# Side-chain substitutions in a minibinder against a phosphotransferase EIIA domain

The starting design was an 83-residue minibinder that laid two helices against its target, the EIIA 2 component of a phosphoenolpyruvate-dependent sugar phosphotransferase system from Bacillota.

Starting binder: QKKRRREELLKLAELYKEAREELEELMEEIRRRWEEREEEHDDEDDEEERRRNRGAFEFLAVMFAVLFELDDELFRLKRRNRQ

Target: MFERGDLYMSETAIESLFDPKIVYVSSGTTRQAVFKEVADDLVAKGYVKDNFLDNLNSREDAYPTGMDLSVVGSQYPNVAIPHTEANFVYKRRIVPVKLAHPVEFHNMINPTQTMTVRFLFMILNNDPEGQANVLAEIMEFLTHTPWDSLQHLFASDSPEEIFDFLSTNFDEK

Predicted complex (target, then binder):
């Protein structure tokens, strides 16, 4: 039975994909700087293994994750969904990263094409079979949330506001 | 079995190429829908157009998930082959 205190449920309960301790606003101007800033903190907090950053960079270099969201609407910023293989990660989470500056990534479907992104949904997944479902959930969220509401997520400079918005709205509809 | 691994890698590479092409075509189709709307209607509600495109967005999400999974498998196989 779920009650007001459901956030401290037993180990058999369904865990939230969002955690207020791992939401970031980064001033980094390069992908490498942003990845290092976030990965170092994730290691320090016990979410990922010491070699997570190396796999994160290698994976992004080989198969980039930049996504052109202009197909959803002209005001939508581009995003990326960086991730690693499951064995580098201890928890299943989405780590939001607001970028204070445009950062160059490469297009997932056309890897030689550069783009600038303003937001990352970094995927931490320790279950080999569940990774693609997280991407699909992110896309459903981005395409179903009305822009009047969603723009506040992209405009926020507050990790608390970003967390509150995502934890409230991600599974809606 | 070196021959079997090479054949598996080649099959995945072909599926990857096909998935990218399909996804690129879908993206171009959606872009064309936005362009056609702007040419004929200056003040149409963008949320109405997004509603019309809901089926395409659902297919887009599926196609990105497929590409995502193929990327991961190719990355893993290439790392194993280097060892």
């Amino acid at each position: 039975m779920f009650e007001r205190g459901d956030l401290y449920m037993s180990e058999t309960a369904i865990e939230s994909l969002f955690d207020p301790k791992i939401v970031y606003v980064s001033s980094g101007t390069t992908r490498q700087a942003v990845f290092k800033e976030v990965a170092d903190d994730l290691v320090a907090k016990g979410y990922v293994k010491d070699n997570f950053l190396d796999n994160l960079n290698s994976r992004e270099d080989a198969y980039p994750t930049g996504m052109d969201l202009s197909v959803v609407g002209s005001q939508y910023p581009n995003v990326a969904i960086p991730h690693t293989e499951a064995n580098f990660v201890y928890k299943r989470r989405i780590v939001p990263v607001k970028l204070a500056h445009p950062v160059e990534f490469h297009n997932m479907i056309n890897p030689t094409q550069t783009m600038t992104v303003r937001f990352l949904f970094m995927i931490l997944n320790n279950d080999p079979e569940g990774q693609a479902n997280v991407l699909a959930e992110i896309m459903e969220f981005l395409t179903h949330t009305p822009w009047d509401s969603l723009q506040h997520l992209f405009a926020s400079d507050s990790p608390e506001e970003i967390f509150d918005f995502l934890s409230t709205n991600f599974d809606e509809k | 079995q070196k021959k079997r691994r090479r054949e598996e890698l080649l099959k995945l590479a072909e599926l990857y190429k096909e998935a990218r092409e399909e996804l690129e075509e879908l993206m171009e189709e959606i872009r064309r829908r936005w362009e056609e709307r702007e040419e004929e209607h200056d003040d149409e509600d963008d949320e109405e157009e997004r509603r019309r495109n809901r089926g395409a967005f659902e297919f887009l999400a599926v196609m990105f998930a497929v590409l995502f999974e193929l990327d991961d498998e190719l990355f893993r196989l290439k790392r194993r082959n280097r060892q």

Helix 1 ran past the target's Ile109, Asp68 and Val71. Helix 2 stretched from the target's Trp147, across Met139 and Leu135, to Tyr63, Arg59 and Glu85. All structures and binding effects described here were computed, not observed in experiments. Each trial modified the best design so far, called the parent, and was compared with it.

## Trial 1: R31Y + W34R

Binder Arg31 formed a salt bridge with target Asp68, while Trp34 hydrogen-bonded to the target's Val71 backbone and rested against Val72. Replacing both was predicted to be harmful. Tyr31 and Arg34 made hydrogen bonds to the same stretch of target, but these apparently did not make up for the lost charge pair and ring contact.

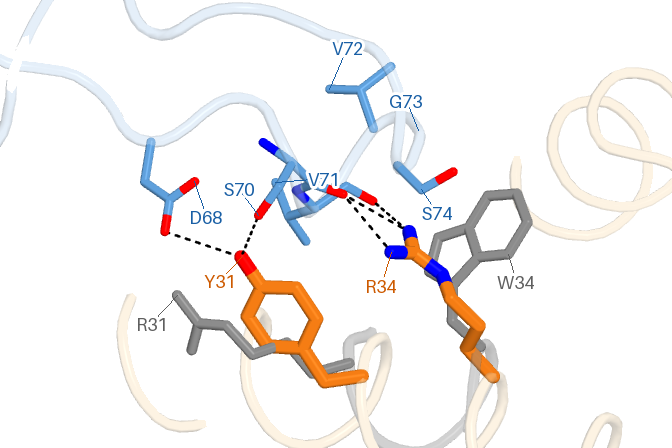
R31Y + W34R beside target Asp68, Ser70, Val71 and Val72, with old side chains gray, new ones orange and target residues blue. These views use one predicted model apiece and draw its polar contacts as dashes; the discussion ignores those that don't recur across predictions.

## Trial 2: F64L + R80K

Binder Phe64 lay against target Met67, Met108 and Met139; Arg80 had no persistent partner. Predicted binding was improved, and this became the parent. Leu64 touched target Ile109 and Met139, while Lys80 stayed unengaged. Leucine may fit this nonpolar patch more easily than a rigid ring, though neither substitution was tested alone.

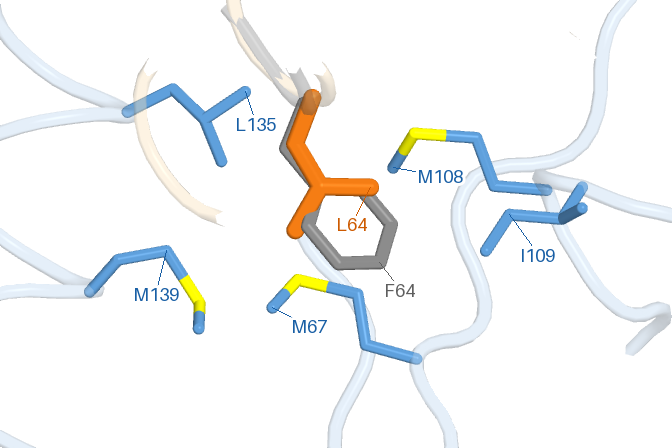
F64L among target Met67, Met108, Ile109, Leu135 and Met139.

## Trial 3: R31K + L74W

Binder Arg31 paired with target Asp68, and Leu74 leaned on target Tyr63. The variant came out far behind in the prediction. No reliable binding pose emerged, so there were no new contacts to explain the result.

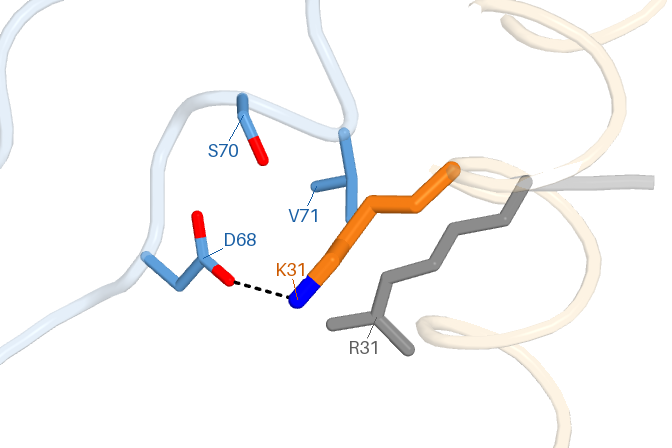
R31K near target Asp68, Ser70 and Val71.

## Trial 4: Y16T + A61F

Binder Tyr16 touched target Tyr63, and Ala61 touched target Met139. Predicted binding was essentially unchanged, and the parent stayed. Thr16 no longer engaged the target, whereas Phe61 spread across its Met139, Glu140 and Thr143. A loss and a gain may have cancelled, or both may have mattered little.

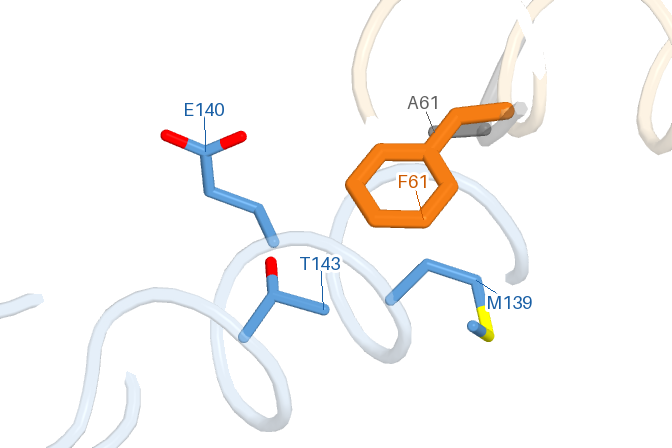
A61F beside target Met139, Glu140 and Thr143.

## Trial 5: R20F + L74M

Binder Arg20 hydrogen-bonded to the target's Ile109 backbone, and Leu74 met target Tyr63. The pair was predicted to be severely damaging, with no trustworthy placement on the target. Phenylalanine cannot donate arginine's hydrogen bond, but the cause remained uncertain.

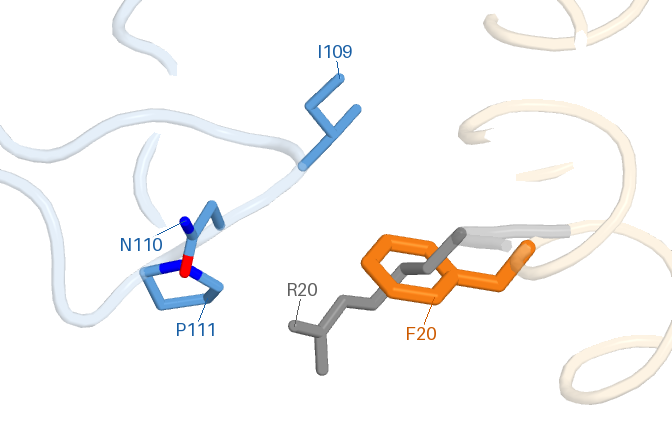
R20F near target Ile109, Asn110 and Pro111.

## Trial 6: L74M + R76K

Binder Leu74 sat against target Tyr63, and Arg76 only grazed target Glu85. These substitutions were predicted to diminish binding. Met74 and Lys76 kept the same partners, so their contacts did not explain the decline, although binder Leu67 and Phe68 lost touch with target Ile109 and Ile123, respectively.

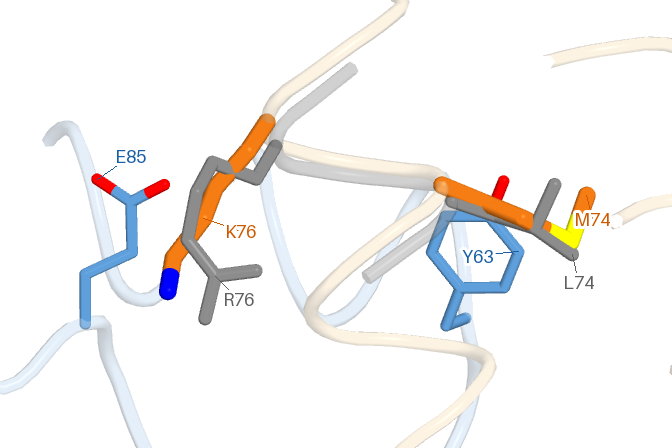
L74M + R76K with target Tyr63 and Glu85.

## Trial 7: F68L + K78E

Binder Phe68 nestled among target His83, Met108, Ile123, Gln131 and Leu135, while Lys78 hydrogen-bonded to target Tyr63. The combination was predicted to be advantageous and was carried forward as the parent.

Leu68 contacted target Ile81, His83, Gln131 and Leu135. Glu78 retained a hydrogen bond to Tyr63 and also lay against it. A smaller hydrophobe may settle better in that pocket, and glutamate is a good acceptor for a tyrosine hydroxyl; either could account for the gain.

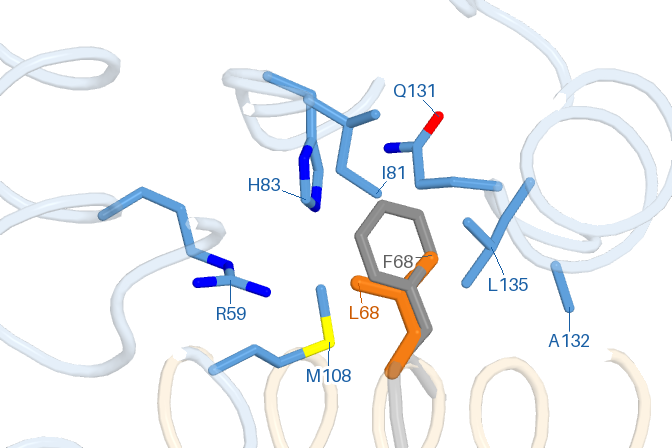
F68L among target Ile81, His83, Met108, Gln131 and Leu135.

## Trial 8: R20M + R31Y

Binder Arg20 bonded to the target's Ile109 backbone and touched Pro111; Arg31 bridged to target Asp68. Predicted binding was sharply reduced. Met20 kept only a nonpolar contact with Ile109, Tyr31 found no steady partner, and binder Tyr16, Leu23 and Met27 also lost contacts. The arginines' polar links may have held helix 1 in place.

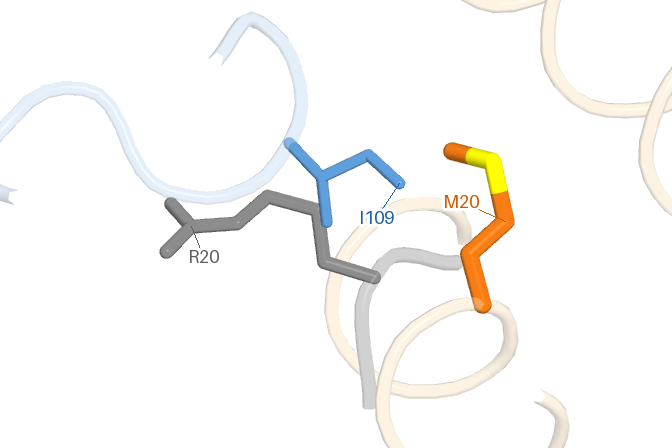
R20M beside target Ile109, with the old binder superimposed on the new pose.

## Trial 9: W34R + A61K

Binder Trp34 engaged target Val71 and Val72, and Ala61 faced target Met139. This design came out behind in the prediction, even though Lys61 formed a salt bridge with target Glu140. Arg34 bonded to the target's Ser70 and Val71 backbone but gave up Val72, as in trial 1, suggesting that hydrogen bonds alone did not replace the ring.

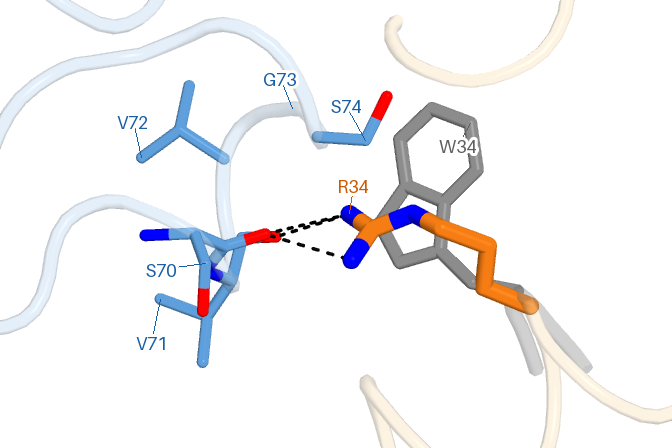
W34R along target Ser70, Val71, Val72 and Gly73.

## Trial 10: R20F + E69D

Binder Arg20 held the target's Ile109 backbone, and Glu69 touched target Ala132. The substitutions were predicted to be harmful. Phe20 met Ile109 without a hydrogen bond, and the shorter Asp69 merely brushed target Gln131 and Ala132. Helix 1 contacts shifted much as in trial 8, consistent with Arg20 positioning that helix.

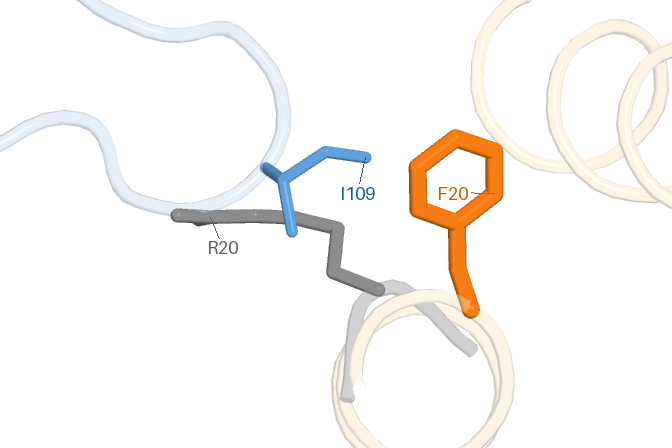
R20F beside target Ile109, with the old binder overlaid on the new pose.

## Trial 11: M27E + L74M

Binder Met27 spanned target Asp68, Val71 and Ile109, while Leu74 adjoined target Tyr63. Predicted binding was reduced. Glu27 kept Val71 and Ile109 but left Asp68, and Met74 still reached Tyr63. A carboxylate probably suits a greasy patch beside an aspartate poorly, although L74M had also appeared in earlier setbacks.

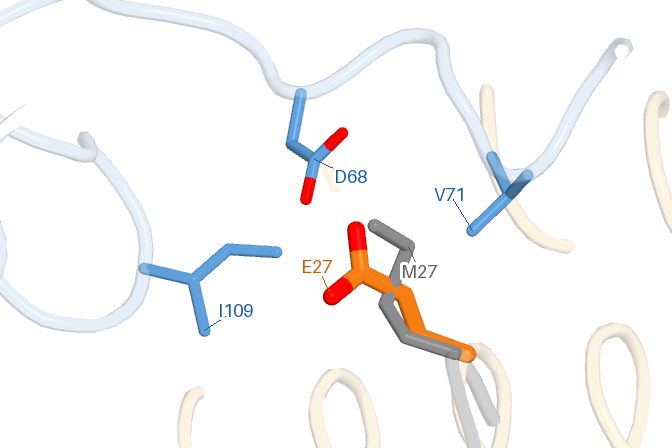
M27E near target Asp68, Val71 and Ile109.

## Trial 12: R54M + A61V

Binder Arg54 bonded to the target's Thr143 backbone and lay along His144; Ala61 contacted target Met139. Together, the changes were predicted to diminish binding. Met54 kept His144 but lost the hydrogen bond, and Val61 added target Ala136. Binder Arg50 switched from the target's Val72 backbone to Thr143, so a disturbed polar network may have been the cost.

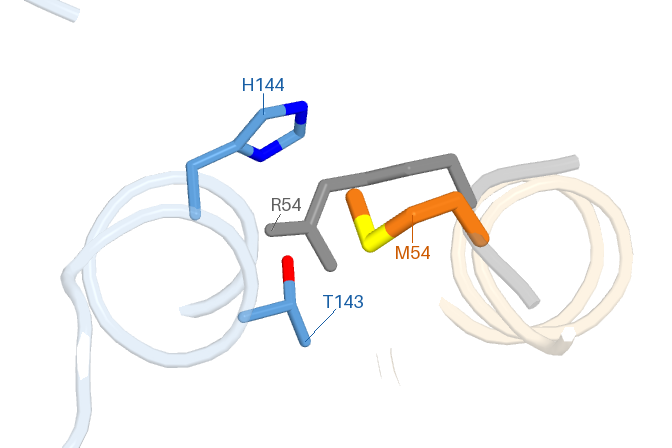
R54M beside target Thr143 and His144.

## Trial 13: W34F + D71V

Binder Trp34 donated a hydrogen bond to the target's Val71 backbone, and binder Asp71 touched target Tyr63. The prediction put this variant far behind. Phe34 still met target Val72 but lacked the indole NH needed for that bond, while the new valine kept Tyr63. Binder Glu47 also lost target Pro146 and Trp147, hinting that this end had loosened.

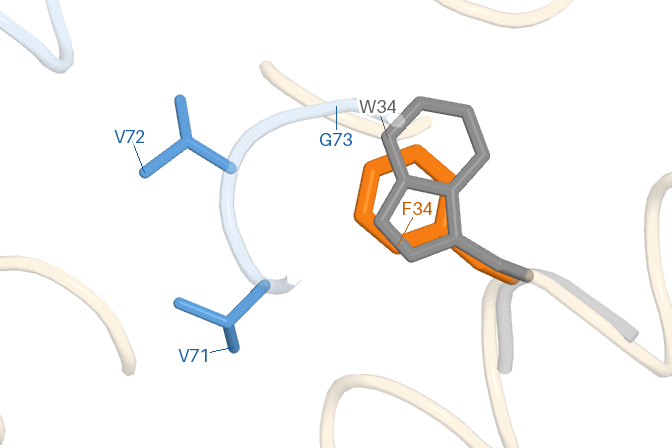
W34F next to target Val71, Val72 and Gly73.

## Trial 14: R31K + A65P

Binder Arg31 paired with target Asp68, and Ala65 sat against target Ala132. The pair was predicted to be highly damaging. Lys31 preserved the salt bridge and Pro65 added target Leu135 and Ala136, yet several helix 1 contacts disappeared. Proline breaks a helix's backbone hydrogen bonding and is a plausible cause, but R31K could not be cleared.

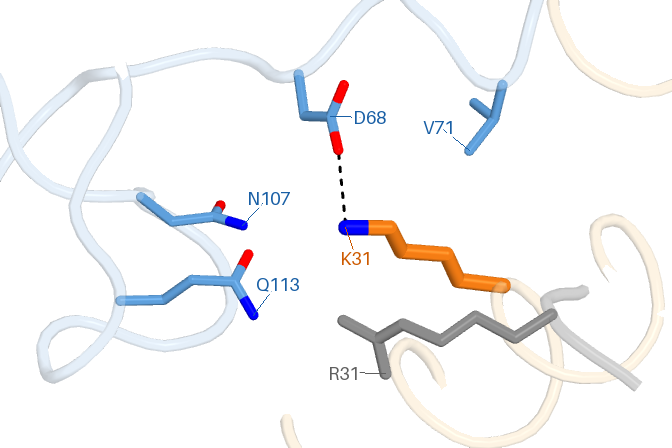
R31K near target Asp68, Val71, Asn107 and Gln113, with the old binder superimposed on the new pose.

## Trial 15: A61M + F75E

Binder Ala61 touched target Met139, while Phe75 covered target Ser58, Arg59, Ala62, Tyr63 and Glu85. Predicted binding was greatly reduced, and the model found no dependable pose. Trading a broad ring for a negative charge near Glu85 may have been responsible, though no contacts could confirm it.

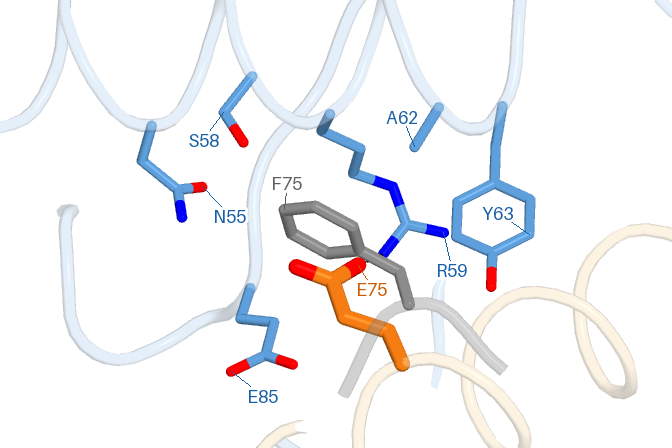
F75E among target Ser58, Arg59, Ala62, Tyr63 and Glu85.

## Trial 16: R50Y + A61L

Binder Arg50 bonded to the target's Val72 backbone and lay against Tyr76; Ala61 met target Met139. The substitutions were predicted to diminish binding substantially. Leu61 kept Met139, but Tyr50 only skimmed target Thr143 and His144, and binder Glu47 lost target Pro146 and Trp147. Arginine's reach and hydrogen bonding may have secured this end of helix 2.

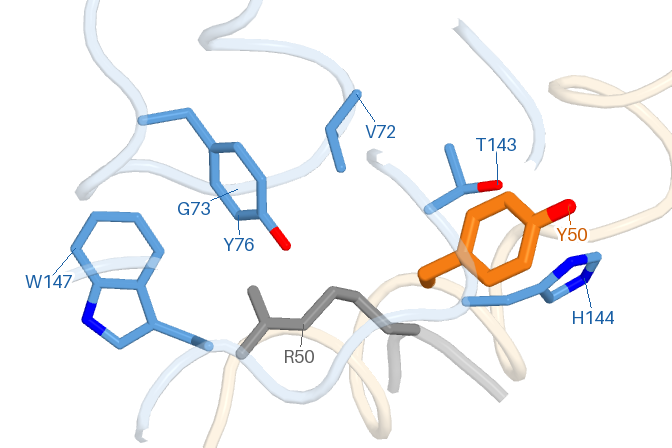
R50Y near target Val72, Tyr76, Thr143 and His144.

## Trial 17: E24Y + A65Y

Binder Glu24 hydrogen-bonded to target Asn110, and Ala65 faced target Ala132. This combination was predicted to be very harmful. Tyr24 touched target Ile109 and Asn110 without that bond, while Tyr65 reached target Ala132 and Ala136 and bonded to Asn133. Binder Leu23 and Met27 lost contacts, suggesting that the added bulk displaced the binder.

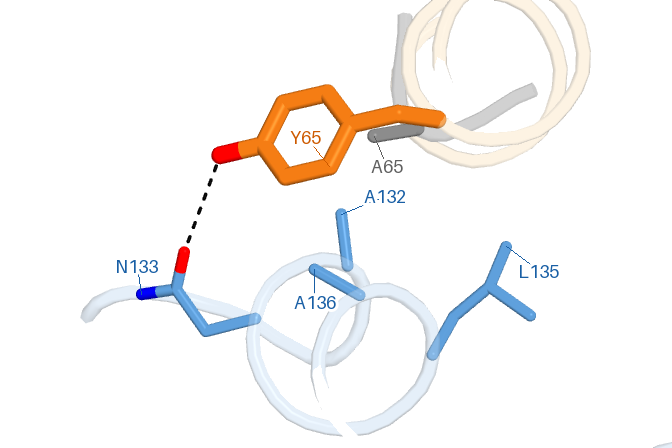
A65Y beside target Ala132, Asn133, Leu135 and Ala136.

## The final design

The best design came from trial 7 and carried F64L + F68L + K78E + R80K. Its predicted binding was improved over the start, and its interface was modelled with confidence.

Final binder: QKKRRREELLKLAELYKEAREELEELMEEIRRRWEEREEEHDDEDDEEERRRNRGAFEFLAVMLAVLLELDDELFRLERKNRQ

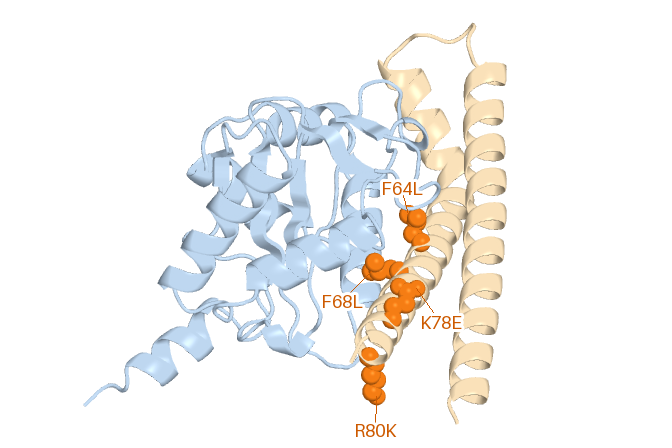
The final complex, with the target pale blue, the binder pale orange and side chains that differ from the start as orange spheres.

## What this target wants from a binder

The predictions favored a closely fitted nonpolar center with polar anchors around it. Because substitutions came in pairs, the preferences at individual positions remain inferences.

At the center, the favored design had leucines at binder positions 64 and 68, facing target Ile109, Met139, Ile81 and Leu135. Nonpolar Met27 lay against target Val71 and Ile109. Around target Tyr63, the predictions favored Leu74, the broad ring of Phe75 and the hydrogen-bond acceptor Glu78.

The favored anchors were binder Arg20, Trp34, Arg50 and Arg54, each donating a hydrogen bond to the target's backbone, and Arg31, paired with target Asp68. Every variant that replaced one of these came out behind in the prediction. Binder Asp72 and Arg79 formed salt bridges with target Arg59 and Glu85 but were never varied.

The predictions argued against removing those donors, putting an acid at binder position 27 or 75, or placing proline or a bulky ring at 65. Enlarging Ala61 never brought a predicted gain, although phenylalanine was tolerated alongside Y16T. Added contacts were a poor guide when established ones were lost elsewhere.